# Side-chain recognition in a minibinder against GlbO

The target was the group 2 truncated hemoglobin GlbO.

Target sequence: MTQPQRSFYDEVGGHDTFRTLVSRFYQLVREDEILLPLYPEEDLDGAEVRLRMFLEQYWGGPRTYSDQRGHPRLRMRHAPFRIGYLERDAWLRCMHTAVAEIDSQTLDDEHRAELLAYLEMAAHSMVNSPF

Starting binder sequence: GRREELEALIEIVEDEAAASDGLVPRKEHTDRLLAAIERGEFSREQLRRLARLYREIEEFAEELARDSEFREEAMFVRAGAGQRLRAIAERLNR

In silico complex, binder last:
Amino acid sequence: MTQPQRSFYDEVGGHDTFRTLVSRFYQLVREDEILLPLYPEEDLDGAEVRLRMFLEQYWGGPRTYSDQRGHPRLRMRHAPFRIGYLERDAWLRCMHTAVAEIDSQTLDDEHRAELLAYLEMAAHSMVNSPF
Amino acid sequence: GRREELEALIEIVEDEAAASDGLVPRKEHTDRLLAAIERGEFSREQLRRLARLYREIEEFAEELARDSEFREEAMFVRAGAGQRLRAIAERLNR
Repeated sequence: MTQPQRSFYDEVGGHDTFRTLVSRFYQLVREDEILLPLYPEEDLDGAEVRLRMFLEQYWGGPRTYSDQRGHPRLRMRHAPFRIGYLERDAWLRCMHTAVAEIDSQTLDDEHRAELLAYLEMAAHSMVNSPF
Repeated sequence: GRREELEALIEIVEDEAAASDGLVPRKEHTDRLLAAIERGEFSREQLRRLARLYREIEEFAEELARDSEFREEAMFVRAGAGQRLRAIAERLNR
């Protein structure tokens, strides 16, 4: 009896889990004095949708992000912000809190560690000012 | 055989990058690719091909990180590409 291998996305509860994670993350962002200024207020709901779709696709879910946003060169606008260690740490703090609120039956220890490792790797690459 | 599997994996990752300007890889594919790099399973020519791909992705992601609409996605992509480039460089220096 052979079954297709389930993706991480399916194993951790799919759309509902990523929606819960990302929605909670942005709730925390709205209350965070370090992170909030990085986002135009009118774009917070959009940012939530984009990050959820991105994570869903990366972890094995639907390809919605690529289908809707796959040509960034045509849409890109430069609006640089300086992101340093304070912003990285605040971002990680908000993400760690959001991940911790997902129960262990939904996100077991192995999947939780894998997700956290990915988020931590990304955060450490976030800093765009060497000095 | 294994040679054909590795070549198909490169093509899958290249196709995913082309479909999204490099923004959204699939974890299952990029993890397999990284593991094969670390195990030394790619030829030097395949490693150079992958290095060219990930340099382009990393450079574009760094530009995108300056754009508020793509900033968070770009940081994930930049990190993943950098990880693979470091693994490739280690193998090429052997």

All structures and outcomes described here were computed, not measured.

## 1. Positions 27, 66 and 68

The binder edits Lys27 to Arg, Arg66 to Asn and Ser68 to Glu were together predicted to be neutral. Arginine preserved lysine's backbone hydrogen bond with target Tyr58 and salt bridge with Glu114, while Asn66 kept a backbone bond to target Ala79. The starting sequence remained the working design.

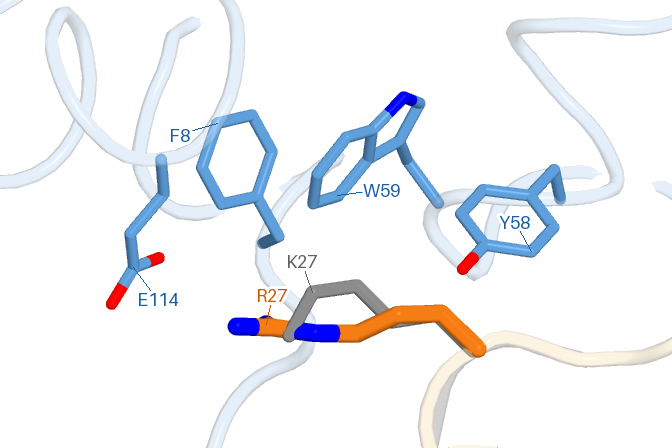
Lys27 to Arg beside target Tyr58, Trp59 and Glu114, with the old side chain gray, the new one orange and target residues blue. Each close-up shows one of several predicted models, with close polar atoms joined by dashes; the text goes by what most predictions agree on, which may be fewer bonds.

## 2. Positions 26, 71 and 80

With Arg26 to Leu, Arg71 to Leu and Gly80 to Ser, predicted affinity increased, and this mutant became the working design. Loop residue 26 gave up hydrogen bonds to the target backbone but no longer placed a positive charge beside target Arg63. Leu71 lay against target Phe81 and Ile83. Reduced repulsion and added nonpolar contact may both have contributed.

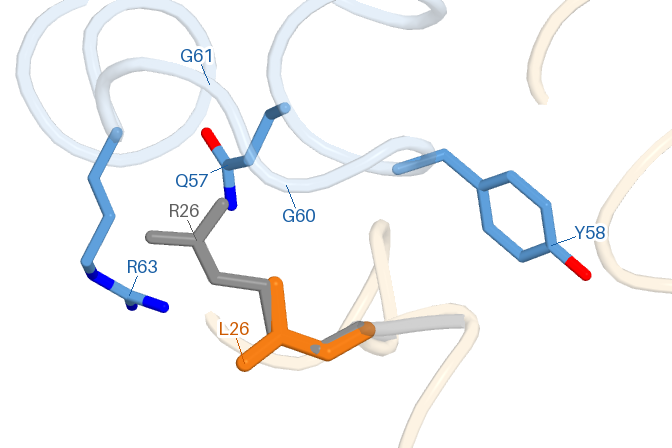
Arg26 to Leu near target Gln57, Gly61 and Arg63.

## 3. Positions 27, 68 and 78

Lys27 to Leu, Ser68 to Val and Arg78 to His were predicted to be strongly deleterious. Leu27 still touched target Tyr58 but lost the backbone bond, the Trp59 contact and the Glu114 salt bridge. These losses may have outweighed Val68's broader packing.

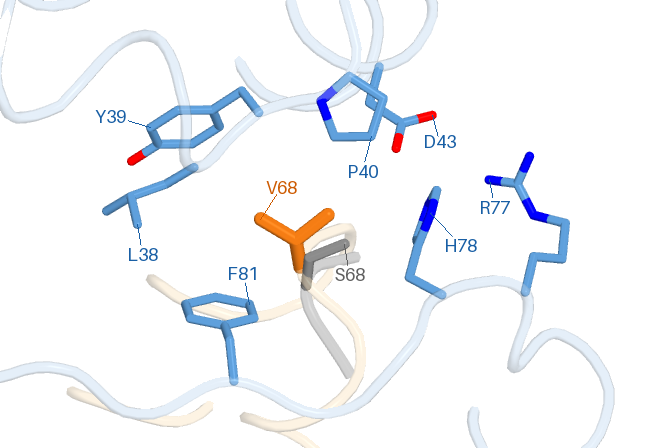
Ser68 to Val among target Tyr39, Pro40 and Phe81.

## 4. Positions 68, 72 and 80

The mutant carrying Ser68 to Trp, Glu72 to Tyr and Ser80 to Met was predicted to bind more weakly. Glu72, in the binder's fourth helix, had hydrogen-bonded to target Tyr26 and Tyr39; tyrosine kept only the latter bond. Trp68's added contacts apparently did not compensate.

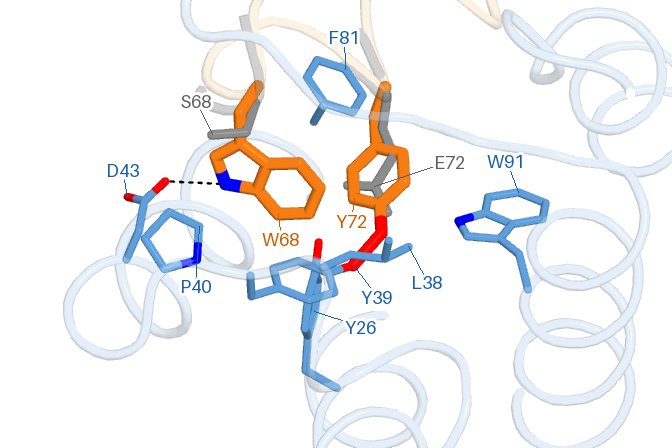
Glu72 to Tyr and Ser68 to Trp near target Tyr26, Tyr39 and Asp43.

## 5. Positions 27, 67, 76 and 77

Predicted affinity decreased sharply with Lys27 to Glu, Asp67 to Ser, Phe76 to Asn and Val77 to Ala. The mutant could not be placed reliably on the target, so explanations are tentative. Polar asparagine probably suited the target's hydrophobic pocket around Phe54, Leu55 and Trp91 poorly, and Glu27 reversed the charge facing target Glu114.

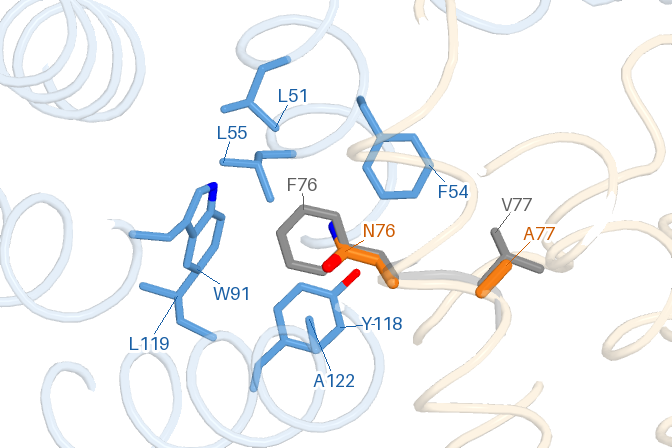
Phe76 to Asn and Val77 to Ala, superimposed on the earlier pose, near target Phe54, Leu55 and Trp91.

## 6. Positions 31, 64, 69 and 70

Asp31 to Glu, Leu64 to Arg, Glu69 to Asp and Phe70 to Leu were predicted to be harmful. Binder positions 64 and 70 stopped packing against target Pro72. Repulsion may have added to the cost, since Arg64 lay near target Arg69 and Asp69 near target Asp43.

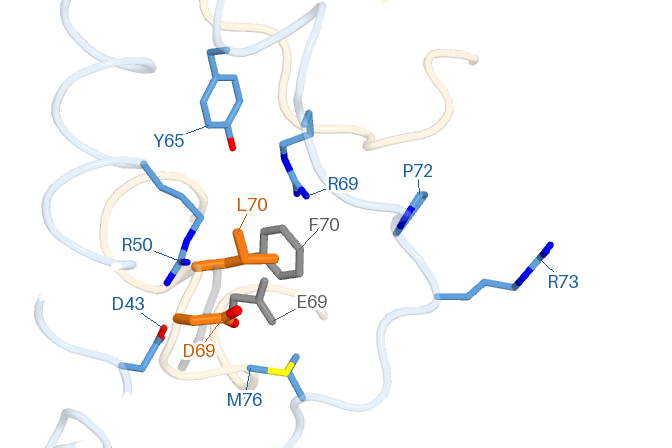
Glu69 to Asp and Phe70 to Leu near target Asp43, Arg50 and Pro72.

## 7. Positions 26, 67 and 72

Leu26 to Phe, Asp67 to Glu and Glu72 to Trp left predicted affinity essentially unchanged and were not retained. Trp72 lost the hydrogen bond to target Tyr26 but kept that to Tyr39 and reached Leu35, Leu38 and Met126. New packing, here or at the other edited positions, may have offset the loss.

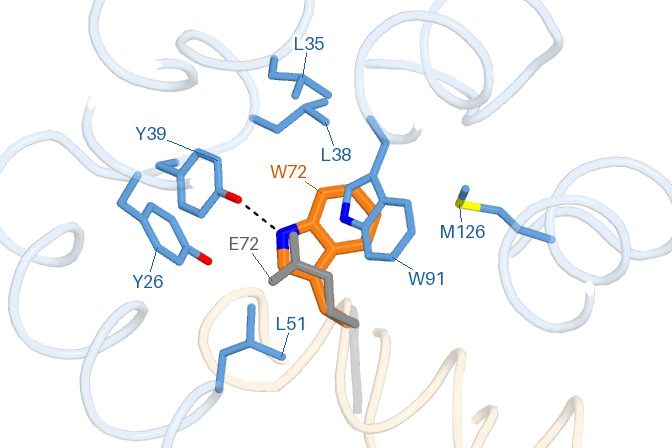
Glu72 to Trp among target Tyr26, Tyr39 and Trp91.

## 8. Positions 20, 68 and 72

Weaker binding was predicted for Ser20 to Leu, Ser68 to Pro and Glu72 to Phe. Phe72 rested against target Tyr39, Trp91 and Met126, but its ring could not replace glutamate's hydrogen bonds, a plausible cost. Pro68 may also have constrained the binder's loop.

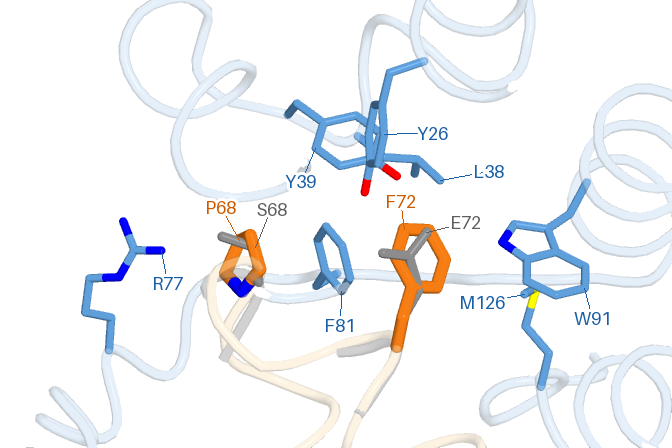
Glu72 to Phe and Ser68 to Pro near target Tyr39, Phe81 and Trp91.

## 9. Positions 20, 27, 57 and 72

The combination of Ser20 to Ala, Lys27 to Arg, Ile57 to Val and Glu72 to Ile was predicted to be very harmful. Arg27 kept lysine's polar interactions, and binder positions 20 and 57 had little or no target contact. The likeliest cause was Ile72, which lost the bonds to target Tyr26 and Tyr39 and only grazed their pocket.

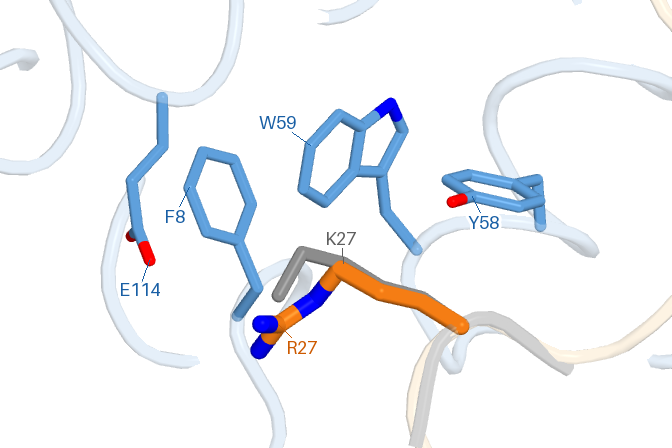
Lys27 to Arg near target Tyr58, Trp59 and Glu114.

## 10. Positions 27, 30 and 73

Lys27 to Trp, Thr30 to Ile and Glu73 to Gln greatly decreased predicted affinity. Trp27 lost the salt bridge to target Glu114 and the backbone bond with Tyr58. Gln73 kept its packing but lost the salt bridge to target Arg50 and the hydrogen bond to Tyr65. Either set of losses could have been responsible.

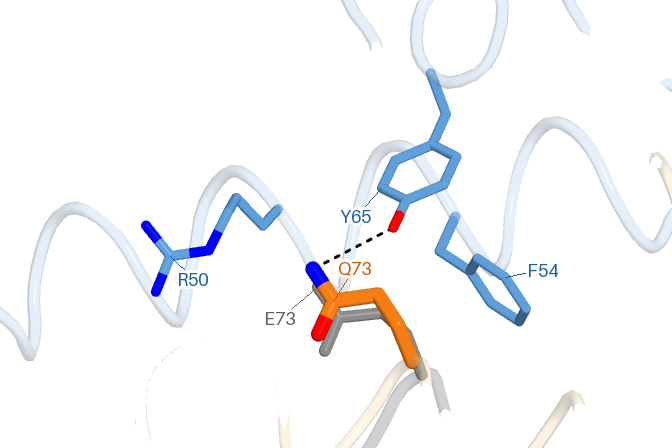
Glu73 to Gln beside target Arg50, Phe54 and Tyr65.

## 11. Positions 27, 60, 66 and 80

A mutant with Lys27 to Tyr, Phe60 to Tyr, Arg66 to Met and Ser80 to Val was predicted to bind more weakly. Tyr27 lay against target Tyr58 and Trp59 without lysine's polar bonds, suggesting that packing alone was insufficient. Tyr60 also had less contact with target Pro72.

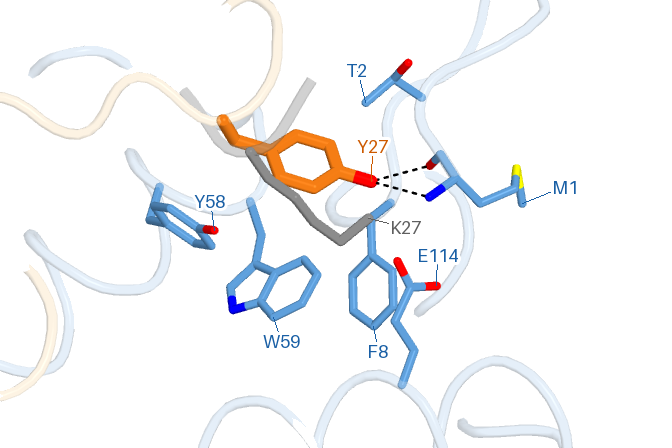
Lys27 to Tyr beside target Tyr58, Trp59 and Glu114.

## 12. Positions 25, 30, 76 and 79

A mutant with Pro25 to Phe, Thr30 to Ser, Phe76 to Met and Ala79 to Gly was predicted to bind more tightly and became the working design. Met76 kept phenylalanine's contacts except target Leu119, while Gly79 gave up packing against target Met121 and Ala122. Flexible methionine and small glycine may have let the helix settle differently, but the contacts did not clearly explain the gain.

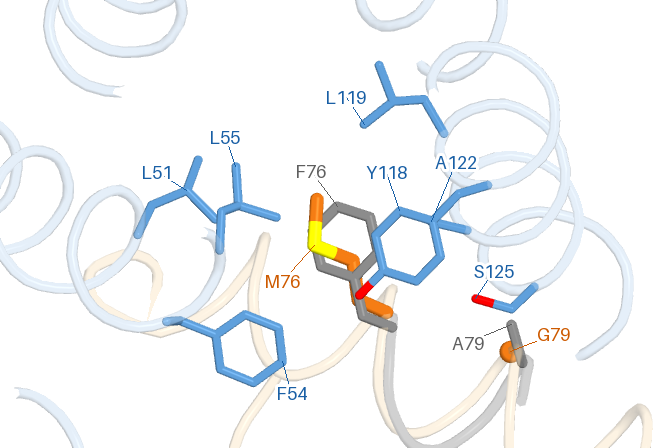
Phe76 to Met and Ala79 to Gly near target Phe54, Tyr118 and Ala122.

## 13. Positions 64, 67 and 78

Leu64 to Lys, Asp67 to Leu and Arg78 to Lys were predicted to be highly deleterious. No dependable model of the complex emerged. Previously, Leu64 had touched target Pro72, Asp67 had formed a salt bridge with target Arg77, and Arg78 had hydrogen-bonded to target Ser129; disturbing any of these might have mattered.

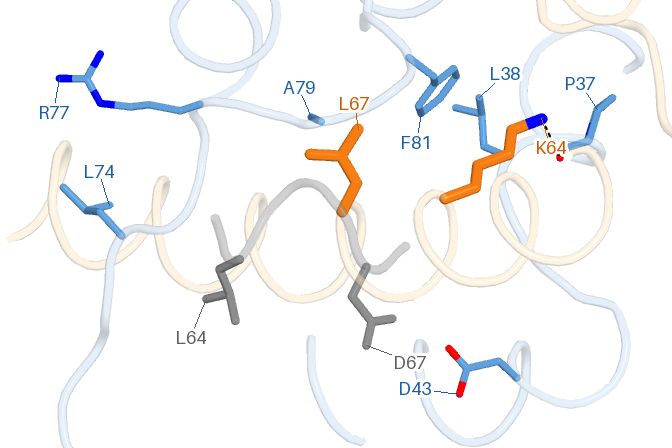
Asp67 to Leu and Leu64 to Lys with target Asp43, Leu74 and Arg77.

## 14. Positions 27, 54, 72 and 76

Predicted affinity fell steeply with Lys27 to Arg, Tyr54 to Phe, Glu72 to Ile and Met76 to Phe. Ile72 touched target Leu51 and Trp91 but lacked glutamate's hydrogen bonds to Tyr26, Tyr39 and Trp91. That loss probably dominated, since the restored Phe76 still filled its pocket.

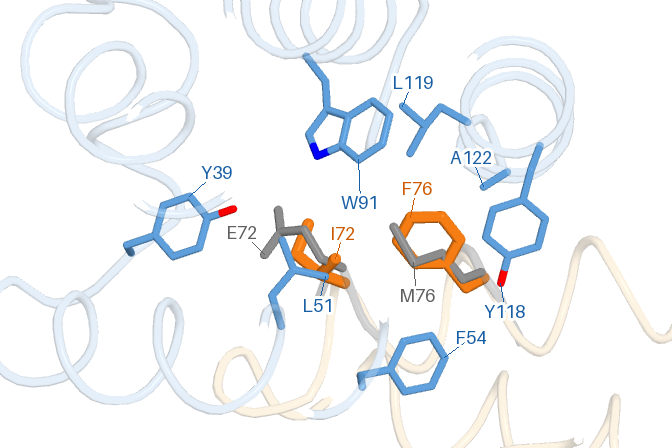
Met76 to Phe and Glu72 to Ile among target Tyr39, Phe54 and Trp91.

## 15. Positions 73, 75 and 83

Much weaker binding was predicted for Glu73 to Phe, Met75 to Phe and Gln83 to Phe. Phe73 still lay against target Arg50 and Tyr65, but without the salt bridge or hydrogen bond. Phe75 lost a backbone bond to target Ser125. Aromatic packing seemed a poor substitute for these polar interactions.

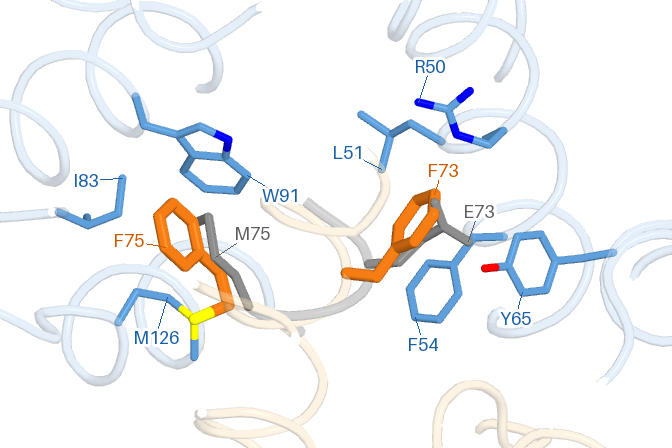
Met75 to Phe and Glu73 to Phe near target Arg50, Tyr65 and Trp91.

## 16. Positions 69, 73, 75 and 80

Together, Glu69 to Asp, Glu73 to Arg, Met75 to Phe and Ser80 to Leu were predicted to be severely harmful. Arg73 retained the hydrogen bond to target Tyr65 but set a positive charge against Arg50, suggesting that charge mattered here. Phe75 also lost contact with target Trp91 and Ala122.

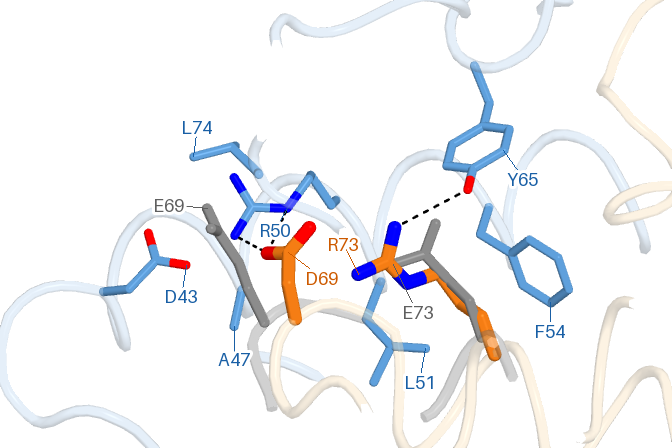
Glu73 to Arg and Glu69 to Asp near target Asp43, Arg50 and Tyr65.

## 17. Positions 60, 64, 68 and 70

With Phe60 to Val, Leu64 to Phe, Ser68 to Thr and Phe70 to Asp, predicted affinity decreased. Binder positions 60, 64 and 70 all ceased packing against target Pro72, and Thr68 lost the hydrogen bond to target Asp43. Asp70's new salt bridge with target Arg50 was apparently not enough.

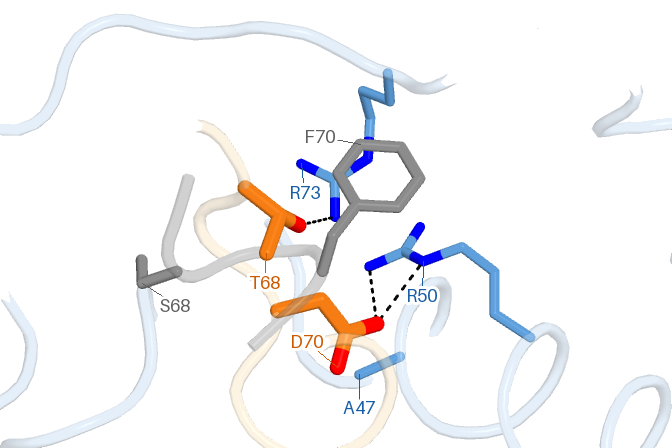
Ser68 to Thr and Phe70 to Asp near target Ala47, Arg50 and Arg73, with the earlier binder superimposed on the new pose.

## 18. Positions 27, 66, 72 and 76

Lys27 to Arg, Arg66 to Asn, Glu72 to Ile and Met76 to Phe gave a mutant predicted to bind far more weakly. Ile72 again lacked glutamate's hydrogen bonds, probably the main cost, although this time Arg27 also missed the salt bridge with target Glu114.

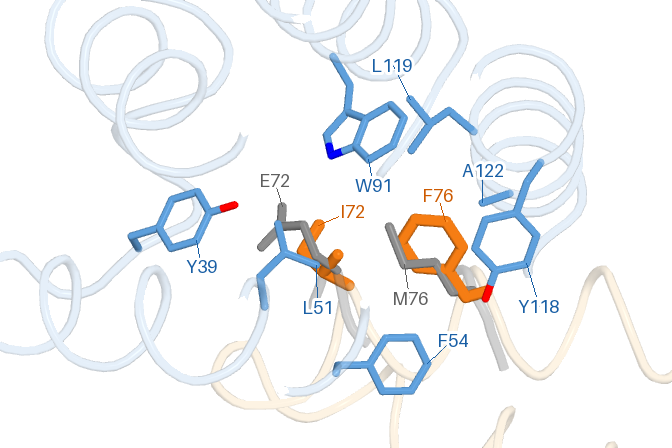
Met76 to Phe and Glu72 to Ile near target Tyr39, Leu51 and Trp91.

## The resulting design

Mutant 12 was the best overall and was predicted to bind far more tightly than the start. It carried Arg26 to Leu, Arg71 to Leu and Gly80 to Ser from mutant 2, plus Pro25 to Phe, Thr30 to Ser, Phe76 to Met and Ala79 to Gly.

Final binder sequence: GRREELEALIEIVEDEAAASDGLVFLKEHSDRLLAAIERGEFSREQLRRLARLYREIEEFAEELARDSEFLEEAMMVRGSAGQRLRAIAERLNR

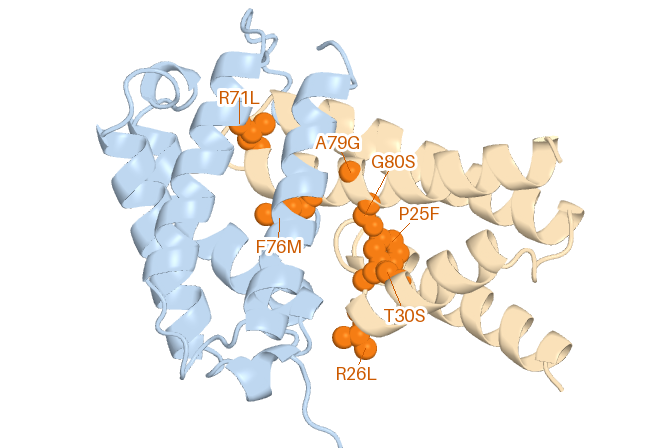
The final complex, with the target pale blue, the binder pale orange and side chains differing from the start as orange spheres.

## What GlbO wants from a binder

Because edits always came in groups, individual preferences are inferences. In the binder's fourth helix, the predictions favored Glu72, hydrogen-bonded to target Tyr26, Tyr39 and Trp91, and Glu73, paired with target Arg50 and Tyr65. Tryptophan, which kept a hydrogen bond, was the only replacement for Glu72 found in a neutral mutant. Nearby, nonpolar Met75 and Met76 suited the target surface around Trp91 and Ala122.

Elsewhere, the predictions favored a positive side chain at binder position 27 facing target Glu114, and hydrophobic residues at 60, 64 and 70 around target Pro72. Leucines at binder positions 26 and 71 were favored over arginines as part of one group of edits.

The predictions argued against isoleucine at binder position 72, losing the charge at 27 or 73, a small polar residue at 76, and positive charges beside target Arg50, Arg63 or Arg69.